# Side-chain swaps in a minibinder against a DUF465 protein

The target is a bacterial DUF465 domain-containing protein, and the sequence used may represent a single domain of it.

Target sequence: MLHEYRDVIAKLKVEDKYFEKMFEKHNALDEEIAQLEKNMADQFEIEKMKKEKLKLKDQVYSHIMTYKKENNL

The site is almost entirely helical. It comprises the target's N-terminal stretch (M1 to I9), a central segment (F23 to A34) and a later one (K50 to I64), and mixes hydrophobic side chains with charged ones such as R6, D30 and K57. The binder is a helical miniprotein of 91 residues.

Starting binder: GKMKEELIEFLDDLDEFIDDLDPFEIDMFADILLDQRDEIEAFIKSYKGYDDDILKEINIYFDKLDNSNSSKKKRKYLRILQKLLRKVLNN

Co-folded model of the target and the binder:
Amino acid sequence: MLHEYRDVIAKLKVEDKYFEKMFEKHNALDEEIAQLEKNMADQFEIEKMKKEKLKLKDQVYSHIMTYKKENNL
Amino acid sequence: GKMKEELIEFLDDLDEFIDDLDPFEIDMFADILLDQRDEIEAFIKSYKGYDDDILKEINIYFDKLDNSNSSKKKRKYLRILQKLLRKVLNN
């Protein structure tokens, strides 16, 4: 189950530079949000970043599901 | 049956690579487990050796996982949930 998701992610990161950028941006936002919350930064900016992260998550997940469907996975 | 087999597969895969998952993978795998939360609870209640205390603890960590905003916390809660769910399956 989870192996298939990881295999698809690995393939998409190599084959699709747009996917790779969204994936990396999501992970960078995750780290940045954690640092900002630790430092008690502006909550309005943190919430904006959380919304952007969520949008990227949905986009990345959609690419994964499309790839699986097109390859009968 | 089918829920038991799916849960075992999920936990086995998690054992293999939980330490290597990046933030997106952690977030996605947490969501996969949370999406099955109600089915897992029903399974636990029907399982031999059902213990209401362990189910209460599992639900505490499902809530913590669902409310977590960081992959670091999600990884921690996934590890705890993995151990608790294994305890149910091995009982």

All structures and all effects of sequence changes described here are computational predictions, not measurements. Each step swaps one or more binder residues in the working design, meaning the best design so far, and is judged against it.

## Step 1. F17M and N69D

Binder F17, in helix 1, lies against target L2, H3 and R6, while the loop residue N69 rests on target K50. With both swapped, predicted binding is improved, and this becomes the working design.

M17 keeps the phenylalanine's partners. D69 adds a salt bridge to target K50 and a backbone hydrogen bond to target K53, and binder F10 now reaches target M1. An acid beside these lysines is a plausible source of the gain, although the flexible methionine may also contribute.

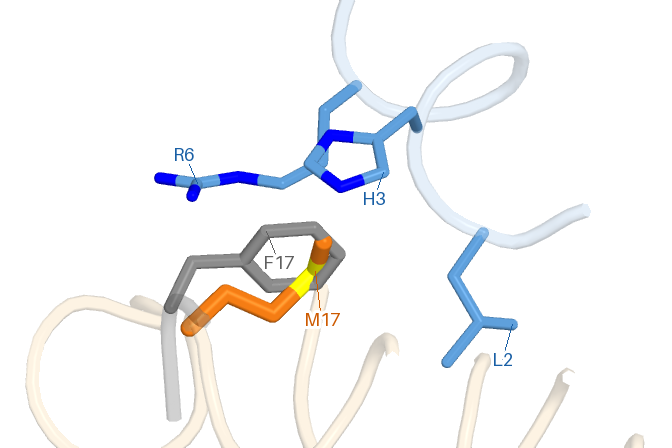
F17M beside target L2, H3 and R6, with the old side chain in gray, the new one in orange and target residues in blue. Throughout, dashed lines are the polar contacts of just the one model drawn; a bond that most other predictions lack is treated as absent in the text.

## Step 2. E6H, E16D and L21F

In binder helix 1, E6 touches target M1 and E16 hydrogen-bonds to target H3. L21, in the following loop, contacts target R6. The modelled interaction gets weaker, so the swaps are dropped.

H6 still touches M1, the shorter D16 only grazes H3, and F21 meets target L2 as well as R6. A ring may be awkward at position 21 despite its added contact, but the three effects cannot be separated.

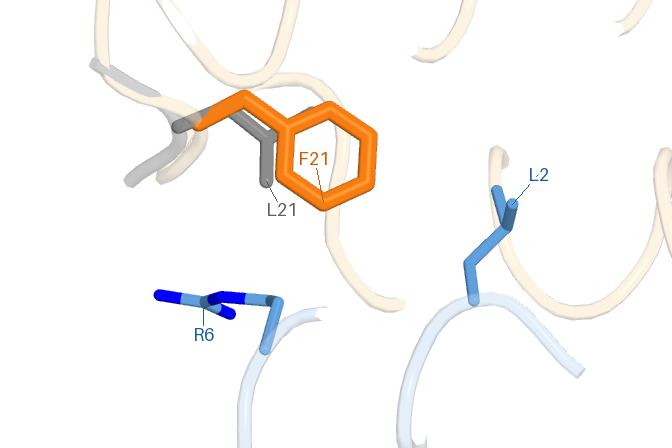
L21F with target L2 and R6.

## Step 3. E6Q, E9L and S71N

Binder E6 and E9 both lie against target M1, with E9 also hydrogen-bonding to its backbone. S71, in helix 4, bonds to target D30 through both backbone and side chain. The predicted effect is negative, and the working design stands.

Q6 and L9 scarcely reach M1. N71 keeps a hydrogen bond to D30 but not the backbone one, and binder D69 loses its bond to target K53. Leucine has no polar group to replace that of E9, so the loss may reflect loosening at either end of the interface.

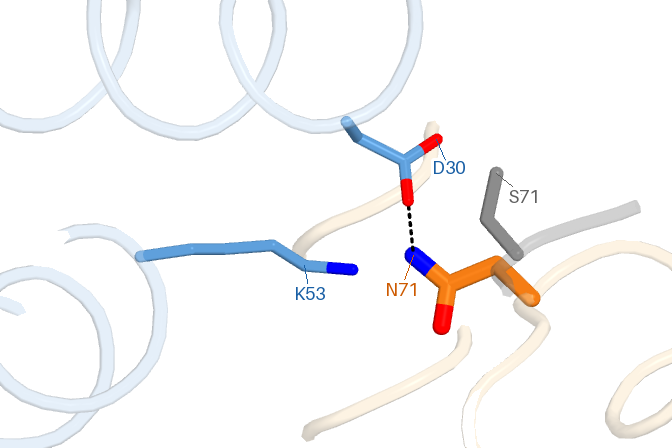
S71N with target D30 and K53.

## Step 4. D13E, M17K and F24L

Binder D13 hydrogen-bonds to the backbone of target M1 and L2, and M17 covers target L2, H3 and R6. F24, in helix 2, nestles among target I9, F23, H26, K57, V60, Y61 and I64. This variant is expected to be a much weaker binder and is set aside.

L24 no longer reaches I9, Y61 or I64, and K17 places a positive charge beside R6. E13 gains a salt bridge to R6 but gives up the backbone bonds to M1 and L2. An underfilled pocket, charge repulsion and a disturbed hold on the N-terminus could all contribute.

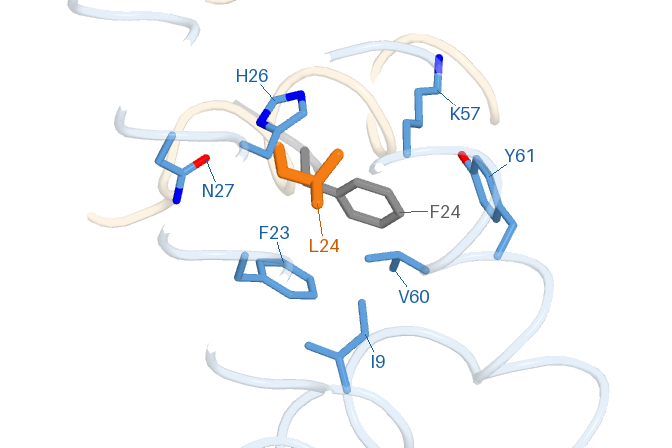
F24L among target I9, F23, H26, N27, K57, V60 and Y61.

## Step 5. L14T, P23T and D27Y

Binder L14, in helix 1, brushes target L2. In helix 2, P23 sits against target N27 and D30, and D27 forms a salt bridge with target K57. Predicted binding is sharply reduced, and none of the swaps is kept.

T14 makes no lasting contact, while T23 retains the proline's partners. Y27 trades the salt bridge for contact with target H26 and hydrogen bonds to target D30 and K53. Binder F10 also leaves target L2, and binder F24 leaves target I9. The new bonds probably fail to offset the lost charge pair and packing.

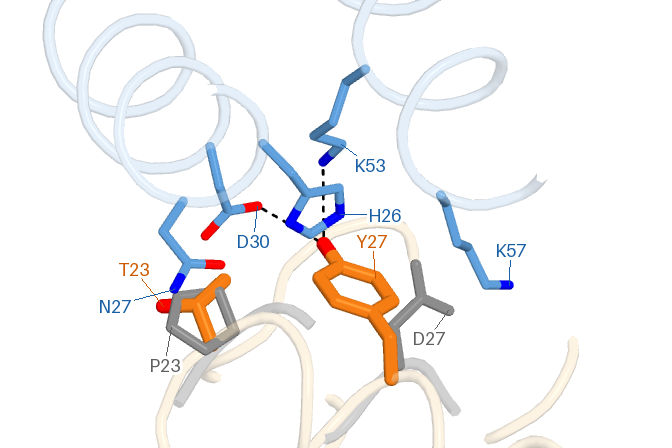
D27Y and P23T with target H26, N27, D30, K53 and K57.

## Step 6. D22K

Binder D22, in the loop just before helix 2, touches target F23 and N27. Reversing its charge is predicted to be beneficial, and K22 joins the working design.

The lysine contacts only F23. Binder E25 shifts its packing from target R6 to F23 while keeping its salt bridge, and binder F29 gains target Y5. K22 has no charged partner on the target, so the benefit may be indirect, perhaps through relieving the crowding of negative charge in this acidic part of the binder.

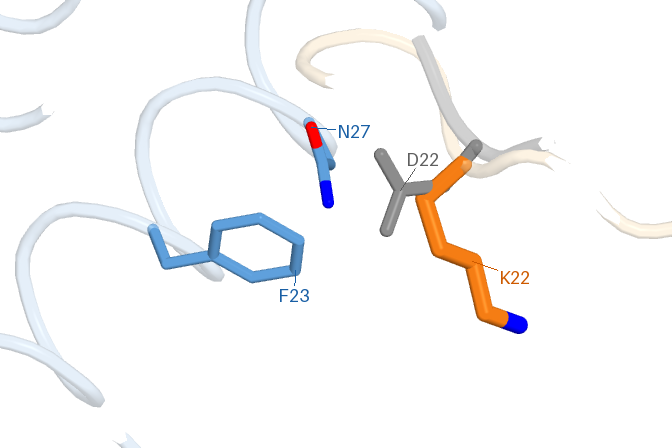
D22K with target F23 and N27.

## Step 7. G1S and M3P

Binder G1 and M3 lie at the start of the chain, and neither has a stable contact with the target. Predicted binding is essentially unchanged, so the working design is retained.

S1 and P3 also stay clear of the target. Proline is often tolerated in the first turn of a helix, which may explain why it costs nothing evident here.

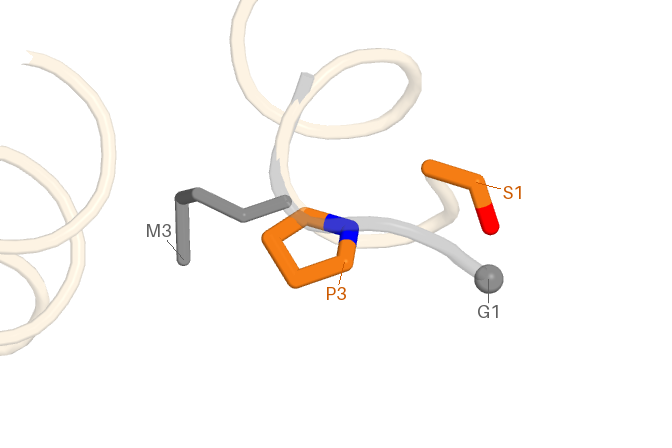
G1S and M3P, with the old binder laid onto the new pose and no target residue close enough to draw.

## Step 8. E6I

Binder E6 lies against target M1 at the edge of the interface. The swap is predicted to be neutral and is not adopted.

I6 makes only glancing contact with M1, suggesting that this peripheral packing contributes little. By inference, the losses in steps 2 and 3 more likely arise from the swaps that accompanied those at position 6.

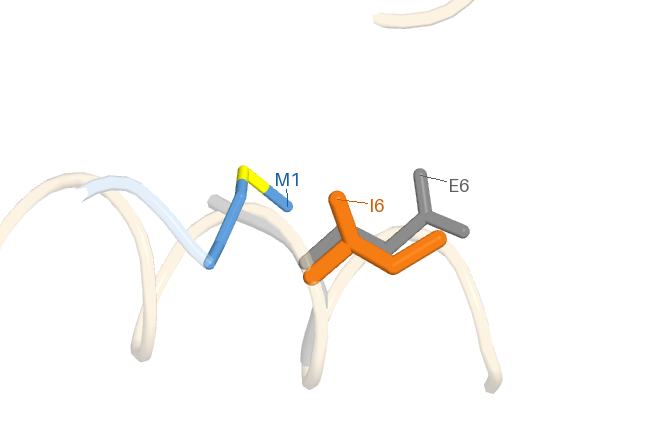
E6I beside target M1.

## Step 9. E9F, L14I and E25L

Binder E9 bonds to the backbone of target M1, and L14 grazes target L2. E25, in helix 2, forms a salt bridge with target R6 and touches target I9 and F23. The modelled interaction gets far weaker, and the variant is discarded.

F9 and I14 have no steady partners, and L25 touches only I9. Binder F10 loses target L2, and binder L21 loses R6. Exchanging two acids for hydrophobic residues removes a hydrogen bond and a salt bridge, which probably loosens the hold on the target's first helix.

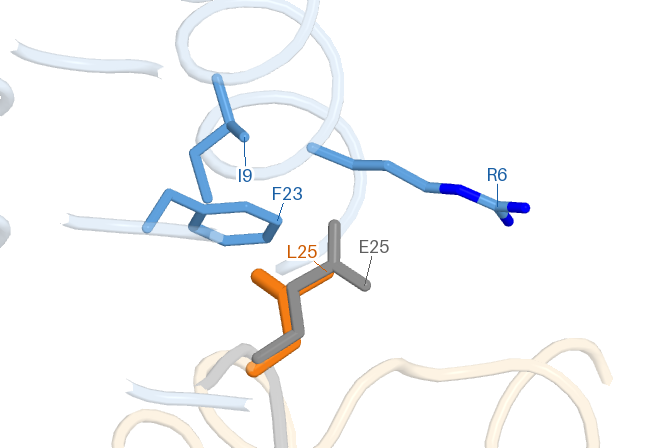
E25L with target R6, I9 and F23.

## Step 10. F10M and D31W

Binder F10, in helix 1, covers target M1 and L2, while D31, in helix 2, pairs with target K57. The predicted effect is negative, leaving the working design as it is.

M10 keeps only L2. W31 finds target Y61, but its position no longer pairs with K57, and binder D27 loses its own salt bridge to that lysine. The aromatic contact appears to be poor compensation, though the reduced packing at position 10 may share responsibility.

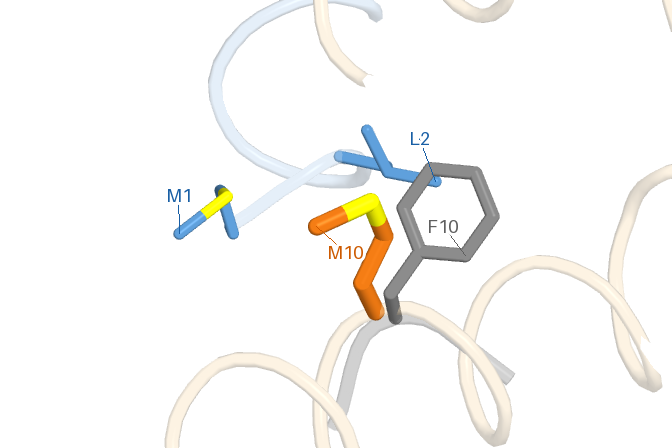
F10M with target M1 and L2.

## Step 11. D20E

Binder D20, at the end of helix 1, is only just within reach of target R6. Lengthening it leaves the modelled interaction about as strong as before, and D20 stays.

E20 remains equally marginal. The extra methylene preserves the charge without producing a salt bridge, consistent with the lack of effect.

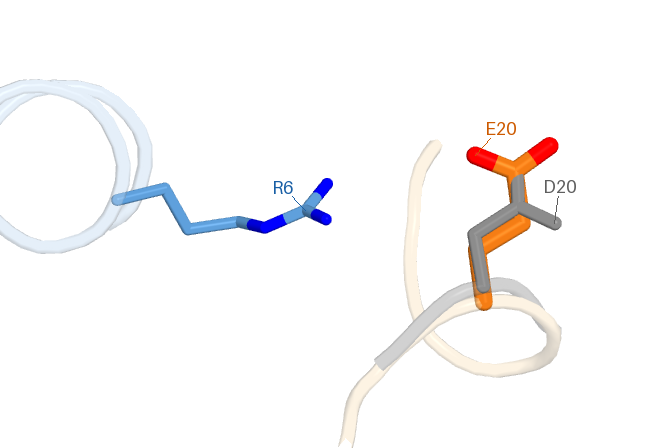
D20E near target R6.

## Step 12. F10K, P23R and I32V

Binder F10 contacts target M1 and L2, P23 contacts target N27 and D30, and I32, in helix 2, rests on target Y5. Together the swaps are predicted to be strongly deleterious, and they are not carried forward.

The complex cannot be placed reliably, so new contacts cannot be assigned. Possible causes include a charge at a hydrophobic contact, a shorter side chain against Y5, and loss of the proline that starts helix 2.

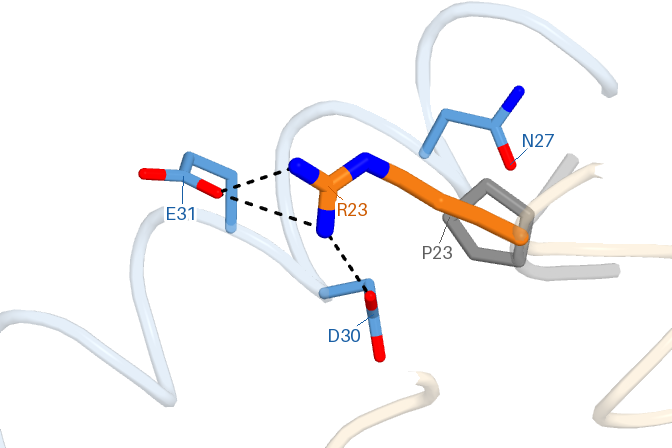
P23R with target N27, D30 and E31.

## Step 13. E16N

Binder E16 hydrogen-bonds to target H3. With asparagine in its place, predicted binding is about the same, and the working design keeps E16.

N16 has no persistent target contact, and binder D13 stops packing against H3. The hydrogen bond therefore seems dispensable, perhaps because water can readily replace it.

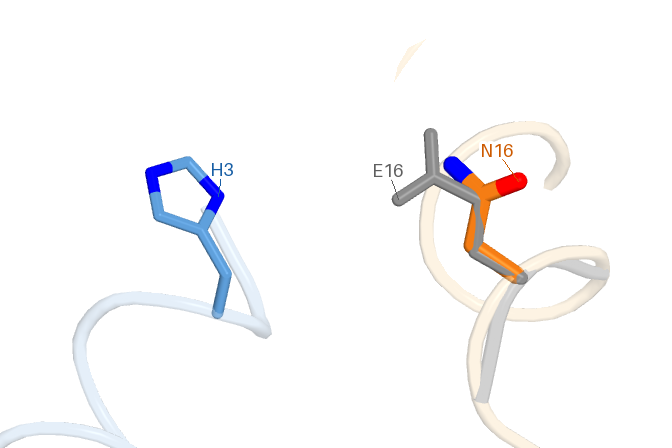
E16N beside target H3.

## Step 14. L21Y

Binder L21 rests against target R6 from the loop between helices 1 and 2. The tyrosine variant is expected to be a far weaker binder, so leucine is retained.

Y21 both touches and hydrogen-bonds to R6, but binder E25 loses its salt bridge to that arginine. Binder F10 also loses target M1, and binder F29 loses target Y5. This single swap suggests that a bulky ring here disturbs the surrounding contacts, which also fits the milder loss with F21 in step 2.

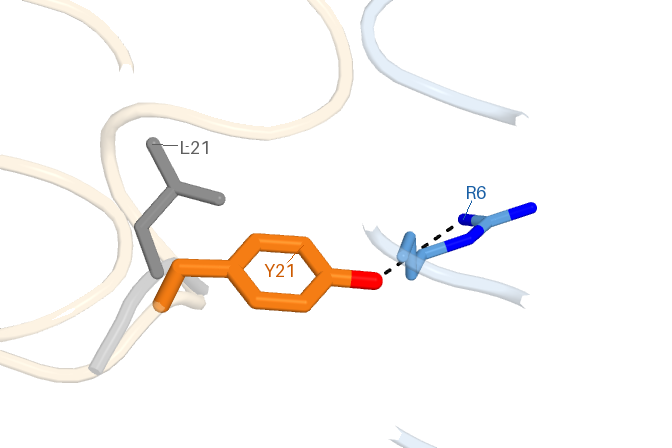
L21Y beside target R6.

## Step 15. K48E, S70A and S71A

Binder K48 lies in a loop with no stable target contact. S70, in the loop before helix 4, grazes target D30, to which S71 hydrogen-bonds through both backbone and side chain. The modelled interaction gets stronger, and all three swaps enter the working design.

E48 remains off the interface, and A70 brushes target D30 and A34. A71 keeps the backbone bond to D30, so the serine hydroxyl appears unnecessary. Binder D69 moves its salt bridge from target K50 to K53, although it also nears the like-charged D30, and binder K74 no longer sits close to target K57. Reduced repulsion between these lysines or alanine's preference for helices may help, but no swap is isolated.

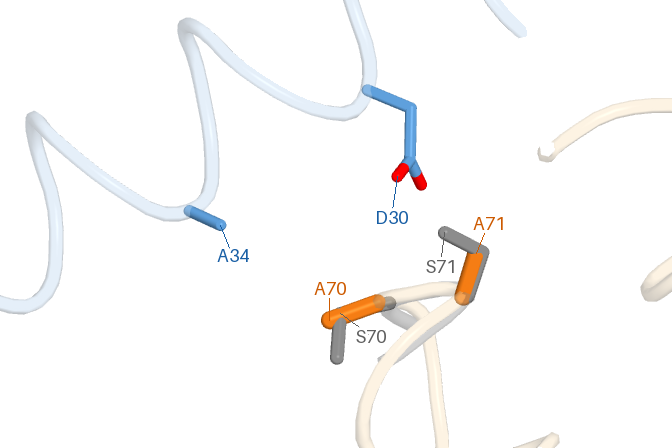
S71A and S70A with target D30 and A34.

## Step 16. P23E, F24H and E25Y

These binder residues open helix 2. P23 touches target N27 and D30, F24 fills the largely hydrophobic pocket, and E25 pairs with target R6. The predicted effect is strongly negative, and the swaps are rejected.

No dependable bound arrangement emerges, so the explanation rests on chemistry alone. E23 would bring an acid near D30, histidine is smaller and more polar than phenylalanine, and tyrosine cannot form the salt bridge to R6.

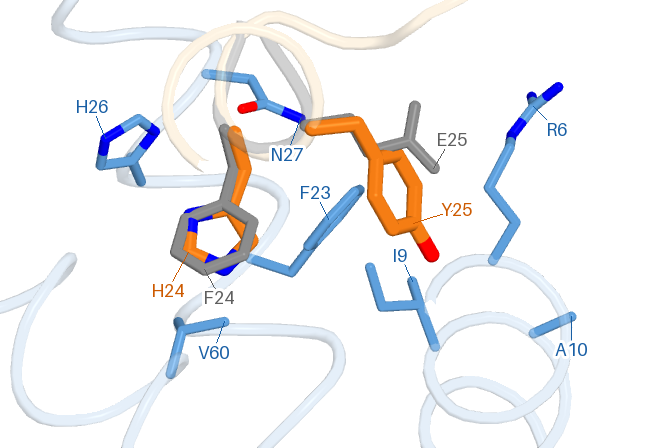
F24H and E25Y, with the variant laid onto the earlier design's pose, near target R6, I9, A10, F23, H26, N27 and V60.

## Final design

The best design is that of step 15, carrying F17M, D22K, K48E, N69D, S70A and S71A. It is expected to be a much stronger binder than the starting design, and its interface is modelled with confidence.

Final binder: GKMKEELIEFLDDLDEMIDDLKPFEIDMFADILLDQRDEIEAFIKSYEGYDDDILKEINIYFDKLDNSDAAKKKRKYLRILQKLLRKVLNN

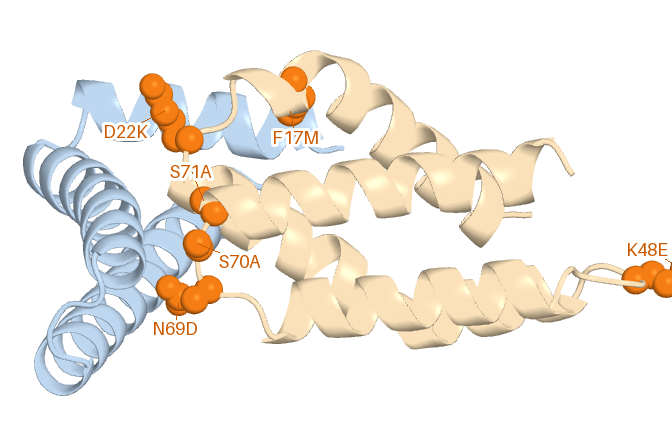
The final complex, with the target in pale blue, the binder in pale orange and side chains that differ from the start as orange spheres.

## What the predictions favor

The predictions favor a hydrophobic center, with binder F24 filling the pocket lined by target I9, F23, V60, Y61 and I64. Binder F10, M17, M28, F29 and I32 extend this packing across target M1, L2, Y5 and Y61. Proline at binder position 23 and leucine at 21 frame the center, and lysine is preferred to aspartate at 22.

Around this packing, the favored binder places acids opposite the target's basic residues: E25 at R6, D27 and D31 at K57, and D69 near K50 and K53. Binder E9 and D13 hold the target's N-terminal backbone. Alanines suit binder positions 70 and 71, with the backbone at 71 bonding to target D30. Binder positions 1, 3, 6, 16 and 20 tolerate at least some substitution without predicted gain.

The predictions argue against an aromatic ring at binder position 21. They also disfavor shrinking F24 or making it polar, putting lysine at 10 or 17, and exchanging the interface acids at 9, 25, 27 and 31 for hydrophobic or aromatic residues, although these changes appear only in combination with others.